# Mutating a nanobody against a YjjG family nucleotidase

The target is a noncanonical pyrimidine nucleotidase of the YjjG family from Butyrivibrio, or possibly one domain of it. The modelled site is a patch of helices and loops.

Target sequence: MSKYKYLLFDIDDTLINFEKSFHNCAAKVLELGGCEITGRNVRRFKELNDIVWFSSGLEDIYEPYIKENYHRLYHKYVEDSLDKAINEFGLKGNYDDLMTCFNHSLGEEAHVNENAVKVLNILKDKYTLAVATNGLTIIQPYKLTKLPKVFDKIFISEEMNCMKPYPEYFKYITGYFNCQPEECLMIGDSLVNDIGGAGNSGIDSCYYNPGYLKKKAEIQPVYEIHDFVELLDIV

Starting nanobody: QVQLQESGGGLVQAGGSLRLSCKASGIIFRLFDMTWYRQAPGKERELVALIMTDGVAYTVDSVKGRFTISRDNVQNTVYLEMNNLKPEDTAVYYCNAEHETNDESYWGQGTQVTVSS

Computed backbone of the complex, before any changes:
Amino acid sequence: MSKYKYLLFDIDDTLINFEKSFHNCAAKVLELGGCEITGRNVRRFKELNDIVWFSSGLEDIYEPYIKENYHRLYHKYVEDSLDKAINEFGLKGNYDDLMTCFNHSLGEEAHVNENAVKVLNILKDKYTLAVATNGLTIIQPYKLTKLPKVFDKIFISEEMNCMKPYPEYFKYITGYFNCQPEECLMIGDSLVNDIGGAGNSGIDSCYYNPGYLKKKAEIQPVYEIHDFVELLDIV
Amino acid sequence: QVQLQESGGGLVQAGGSLRLSCKASGIIFRLFDMTWYRQAPGKERELVALIMTDGVAYTVDSVKGRFTISRDNVQNTVYLEMNNLKPEDTAVYYCNAEHETNDESYWGQGTQVTVSS
């Protein structure tokens, strides 16, 4: 019998493939904006998004300025990414329509992890399943569009006004379920946010690492999987 | 020598279906994004559907729900399944192969699709 009662899942690069989902989103925004939807243009849009993301500082989650301003900076990152695409591709049309398309299409057209879908459908009958995600209230719910309706709650950092890897984020979750940290398992692909965050809060972690990336010595997951079906052997 | 050979075009009544194929030779097919374009008489060529090397597939709004693009990397072939065809779908359909990282781009000679009312 597993000691876990609550399984917490990250979304991006855990339940959905972010890059492939972004490619679908980019194609839709390019079409709406009157630009040719070639593979080159779609990949360039993703590159512009990456440039803006890394310039935003959002990955430096432990910097006090980032912690204090996380969701405001996240909104700015989204706006700046679309603004760069509008400028580079000469996108035409109503800005609010382009922004709505950009905010919603990534999730609505998401590339789901099919093995995760199979595993979720098996586990839903035995565990309480939830999503634990850093991001915006206007974006994150759409990322569940193509996933099975099996989650009891989606814990969105903006809605909670706190974020992974900080302890108050995880304490909110255990408080919501009225449970002990030892009853939870956090499954995700981010060593800092998911694995480190869970560990610092007394929650066991399962590192989803399909690419066999090297771990940092100071961040050690309790479990590591490379294919989602391996989760069935753990829980 | 690179060749892209379209097939499957023809005459069909409105509401009908056709399946276009484009077989590639002379390239490492899995490294190319594949695109279907169409050109009606007197109009500019327009993109209809894209399928990227990673399998991401997209169809433009005007044909979404009616056309589906797919690829078979074993047979080096890209397909366009066209359902519920309309007279405005009448055009010469071309496949294009564009390398994911360099400037290689190749075109087929086209296949005629004619949809009668």

The site includes target residues between Lys20 and Arg43, along with His111. The nanobody meets it with framework residues and its binding loops, CDR1, CDR2 and CDR3. Numbering runs sequentially along each chain and follows no antibody scheme.

Every structure and outcome here is computed, with nothing measured. Each trial mutates the incumbent, the best design so far, and is compared with it.

## 1. Tyr58Val

Q: What happens when Tyr58Val shrinks an aromatic side chain in CDR2?

A: Predicted affinity is about unchanged, and the starting design stays. Tyrosine lies against the target's Ala27, Lys28, Glu31 and Ile37 and hydrogen-bonds to Glu31. Valine keeps only Ala27 and Ile37, suggesting that these nonpolar contacts can suffice here.

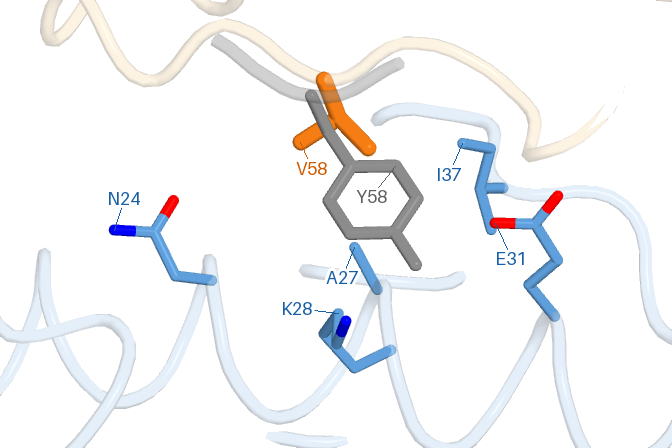
Tyr58Val, with the old side chain gray, the new one orange, and target Asn24, Ala27, Lys28, Glu31 and Ile37 blue. In every panel, a dashed line is a polar contact in that particular model; the text goes by what most predictions agree on, which may be fewer bonds.

## 2. Leu50Gly

Q: How does Leu50Gly, which removes a CDR2 side chain, fare?

A: It scores far below the incumbent. Leucine rests against target Thr38 and Gly39, whereas glycine makes no lasting contact. Binder Asp54 also loses its backbone hydrogen bond to target Lys20, and binder Tyr58 loses its Lys28 contact and its hydrogen bond to Glu31. Leucine may help seat the whole loop.

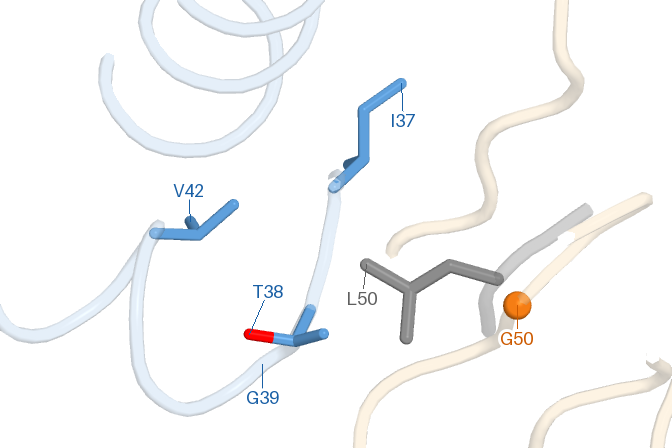
Leu50Gly beside target Ile37, Thr38, Gly39 and Val42.

## 3. Met52Glu

Q: What does Met52Glu do by adding a charge to CDR2?

A: Predicted affinity decreases sharply. Methionine nestles among the target's His23, Val42 and Arg43, while the variant cannot be placed reliably. Despite the nearby arginine, burying a carboxylate in place of a greasy side chain is probably costly.

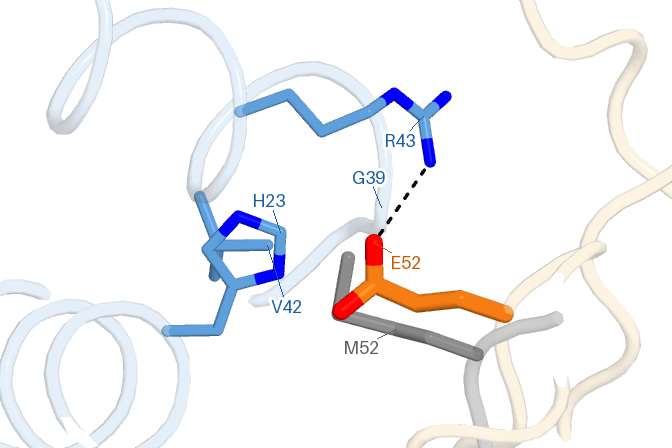
The site of Met52Glu, with target His23, Gly39, Val42 and Arg43.

## 4. Thr53Glu

Q: And Thr53Glu, one position along CDR2?

A: It scores about level with the incumbent and is not kept. A hydrogen bond to target Arg43 becomes a salt bridge, but binder Glu100 loses its own bridge to that arginine. Binder Asp54's hydrogen bond to target His23 and binder Val56's contact with target His111 also disappear. The gain and losses may cancel.

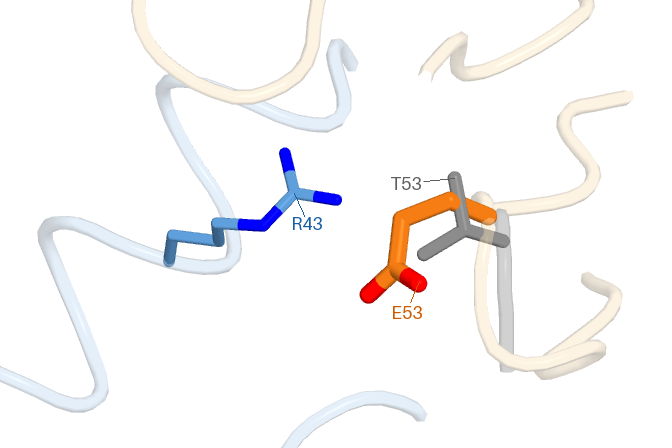
Thr53Glu next to target Arg43.

## 5. Leu50Tyr

Q: What comes of enlarging a CDR2 side chain with Leu50Tyr?

A: The mutation is predicted to be very harmful. Leucine's fit against target Thr38 and Gly39 gives way to a complex with no dependable arrangement. Since glycine also fares badly, this spot seems to need filling while offering too little room for a ring.

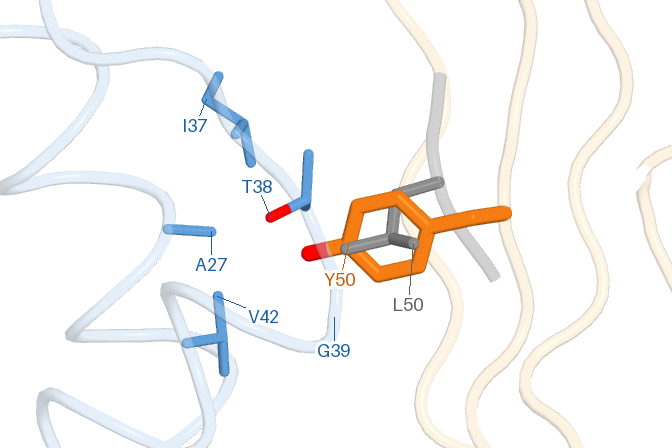
The site of Leu50Tyr, with target Ala27, Ile37, Thr38, Gly39 and Val42.

## 6. Asp33Ser

Q: How does the design respond when Asp33Ser removes a CDR1 charge?

A: Predicted affinity decreases greatly. Aspartate forms a salt bridge with target Arg43, and the serine variant has no clear docking position. A neutral hydroxyl probably cannot stand in for that charge pairing.

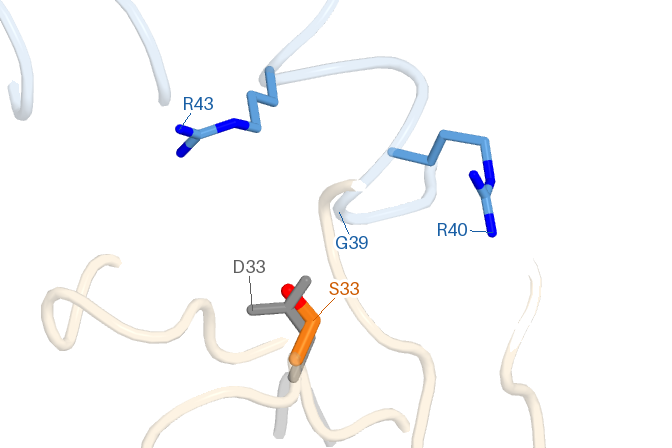
The site of Asp33Ser, with target Gly39, Arg40 and Arg43.

## 7. Asp103Thr

Q: What about removing a CDR3 charge with Asp103Thr?

A: This is predicted to be harmless, with no real gain, so the incumbent stands. Both side chains only graze target Arg40, which suggests that the aspartate's charge contributes little.

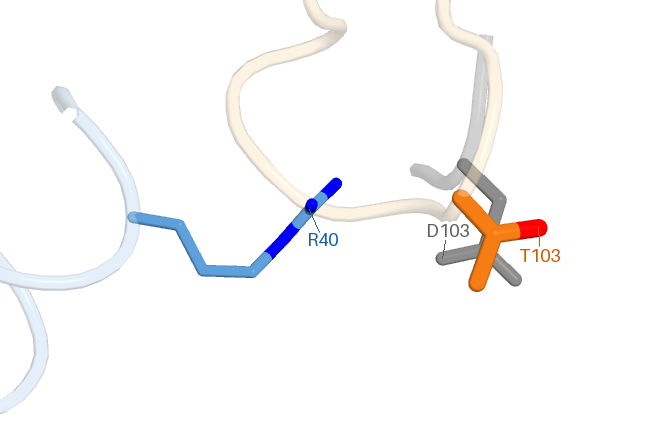
Asp103Thr near target Arg40.

## 8. Asp103His

Q: How does Asp103His, placing a ring at that CDR3 position, compare?

A: Predicted affinity increases, and this variant becomes the incumbent. Histidine settles against target Arg40, which aspartate hardly reaches, although binder Asn102 gives up its backbone hydrogen bond to that residue. The flat ring may offer arginine a broader surface than aspartate or threonine can.

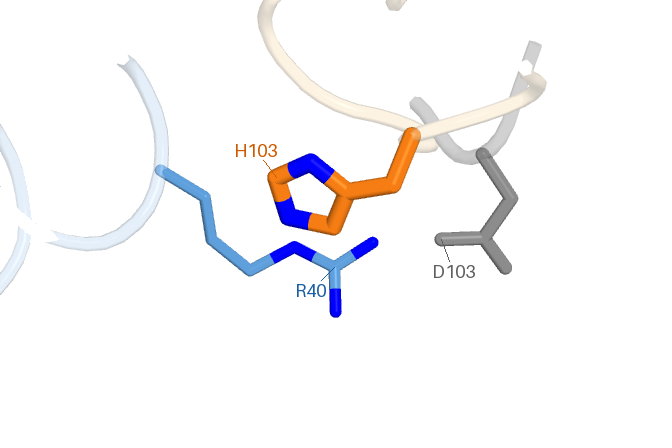
Asp103His near target Arg40.

## 9. Tyr58Phe

Q: What follows when Tyr58Phe removes a hydroxyl from CDR2?

A: The variant scores below the incumbent. The ring still touches target Ala27, Lys28 and Ile37, but meets Glu31 without a hydrogen bond. Binder Val60 loses contact with target Glu31 and Ile37.

The missing bond cannot be the whole explanation, because valine also lacks it and is tolerated in the starting design. Perhaps a large ring beside a carboxylate needs a polar tip, while a short side chain stays clear.

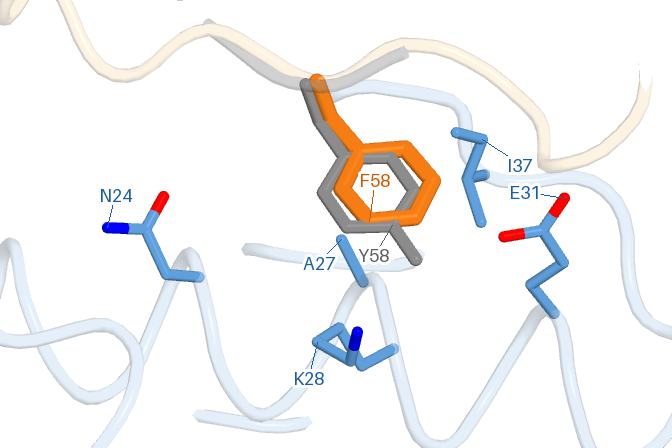
Tyr58Phe among target Asn24, Ala27, Lys28, Glu31 and Ile37.

## 10. Asp33Arg

Q: What is the effect of Asp33Arg, a charge reversal in CDR1?

A: It is predicted to be strongly harmful. The incumbent's aspartate touches target Gly39 and pairs with Arg43, whereas the variant yields no trustworthy complex. A long, positive side chain would probably crowd this spot and repel Arg43.

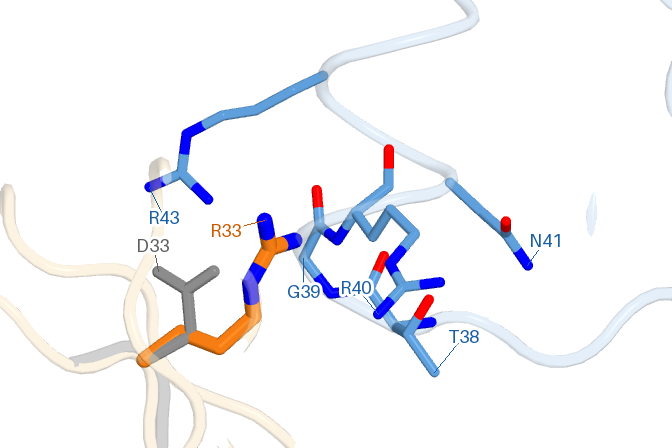
Asp33Arg laid onto the earlier design's pose, with target Thr38, Gly39, Arg40, Asn41 and Arg43.

## 11. Val56Ile

Q: Where does Val56Ile, one extra carbon in CDR2, leave the design?

A: Predicted affinity decreases. Valine contacts the target's Lys20, His23 and His111. Isoleucine keeps Lys20 and picks up Asn24 but leaves the histidines, so the smaller shape seems to fit beside them better.

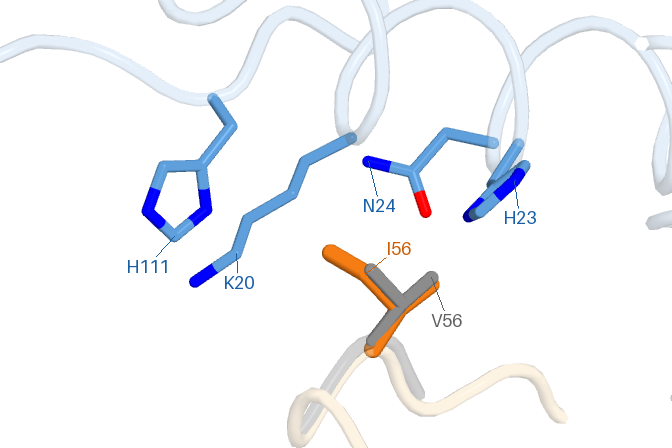
Val56Ile with target Lys20, His23, Asn24 and His111.

## 12. Asp54Asn

Q: What happens when Asp54Asn turns a CDR2 acid into an amide?

A: It scores above the incumbent and is carried forward with Asp103His. Asparagine keeps the contact and backbone hydrogen bond with target Lys20. It also hydrogen-bonds to target His23, as aspartate does in the starting design but not in the outgoing incumbent. An amide can both donate and accept hydrogen bonds, which may suit histidine. Meanwhile, target Ile37 gains contact with binder Leu50 and loses it with binder Val60.

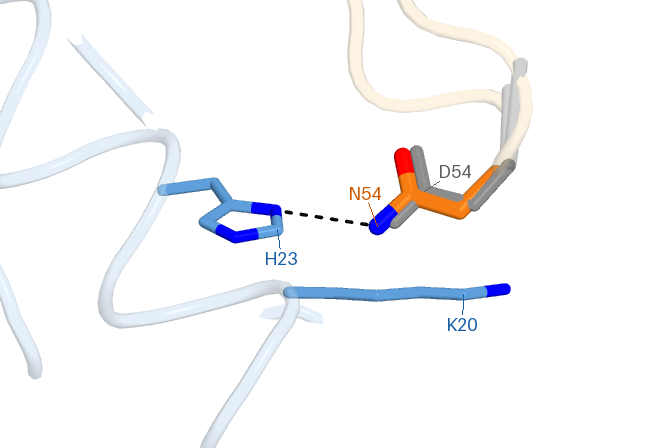
Asp54Asn beside target Lys20 and His23.

## 13. Ile28Thr

Q: How does Ile28Thr, which makes CDR1 more polar, fare?

A: It is predicted to be helpful and joins the incumbent. Neither side chain touches the target consistently, so the contacts do not explain the gain. An effect on loop shape is only a possibility.

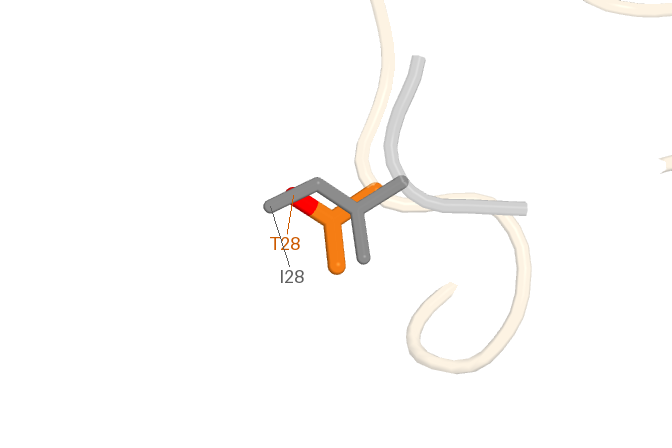
Ile28Thr, with no target residue close enough to be drawn.

## 14. Asp33Phe

Q: What does an aromatic ring in CDR1, Asp33Phe, bring?

A: Predicted affinity decreases steeply. Phenylalanine touches target Gly39 and Arg43 but cannot form aspartate's salt bridge. In the binder's framework, Tyr37 and Leu47 lose contact with target Glu36, and Leu47 also parts from Thr38. Together with serine and arginine, this points to a need for negative charge here.

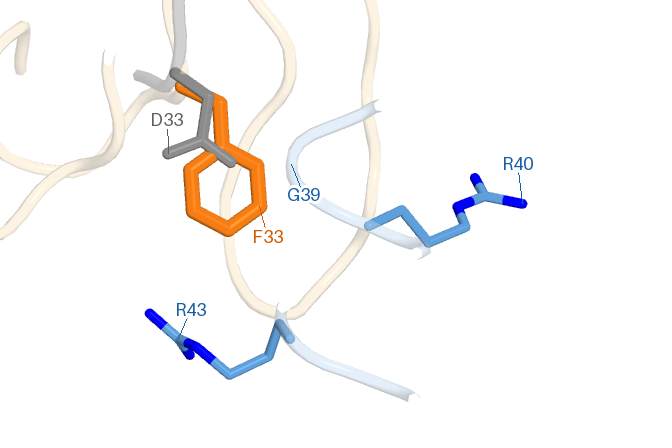
Asp33Phe with target Gly39, Arg40 and Arg43.

## 15. Asn54Arg

Q: What results from Asn54Arg, a longer, positive side chain in CDR2?

A: It scores below the incumbent, so asparagine stays. The backbone hydrogen bond to target Lys20 survives, but the close fit against Lys20 and the hydrogen bond to His23 go. Arginine may be too long, and its charge may sit poorly beside lysine.

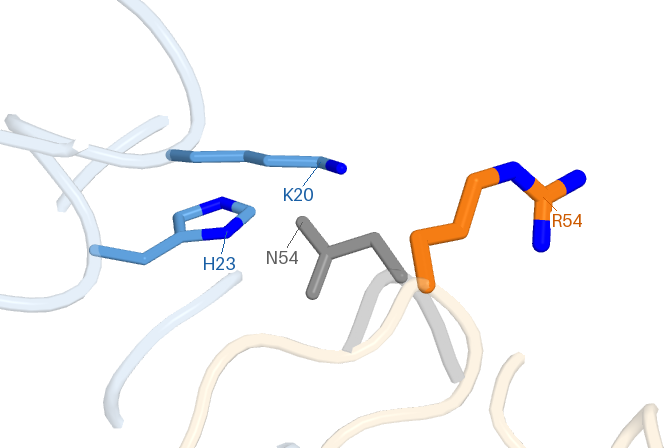
Asn54Arg beside target Lys20 and His23.

## What this target wants

The best design carries Ile28Thr/Asp54Asn/Asp103His. Its predicted affinity is far above that of the start, and its interface is modelled with confidence.

Final nanobody: QVQLQESGGGLVQAGGSLRLSCKASGITFRLFDMTWYRQAPGKERELVALIMTNGVAYTVDSVKGRFTISRDNVQNTVYLEMNNLKPEDTAVYYCNAEHETNHESYWGQGTQVTVSS

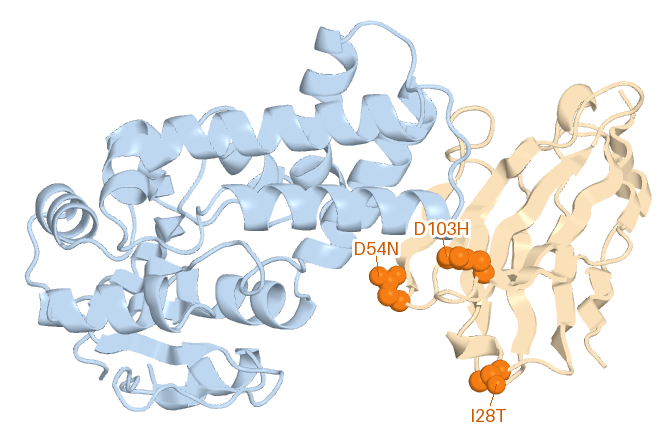
The whole final complex, with the target pale blue, the binder pale orange and the side chains that differ from the start as orange spheres.

The predictions favor an interface built on binder Asp33, paired with target Arg43, and on medium-sized nonpolar side chains, Leu50 and Met52, over the surface around target Gly39. Nearby, they favor an amide at binder position 54 for target His23, valine over isoleucine at 56, and histidine at 103 against target Arg40. Binder position 58 suits tyrosine, with valine tolerated in the starting design, and threonine is preferred at 28 for reasons the contacts do not reveal.

The predictions weigh most heavily against replacing the binder's Asp33, emptying position 50 or giving it a bulky ring, and putting an acid at 52. Phenylalanine at 58, isoleucine at 56 and arginine at 54 carry smaller but clear predicted costs.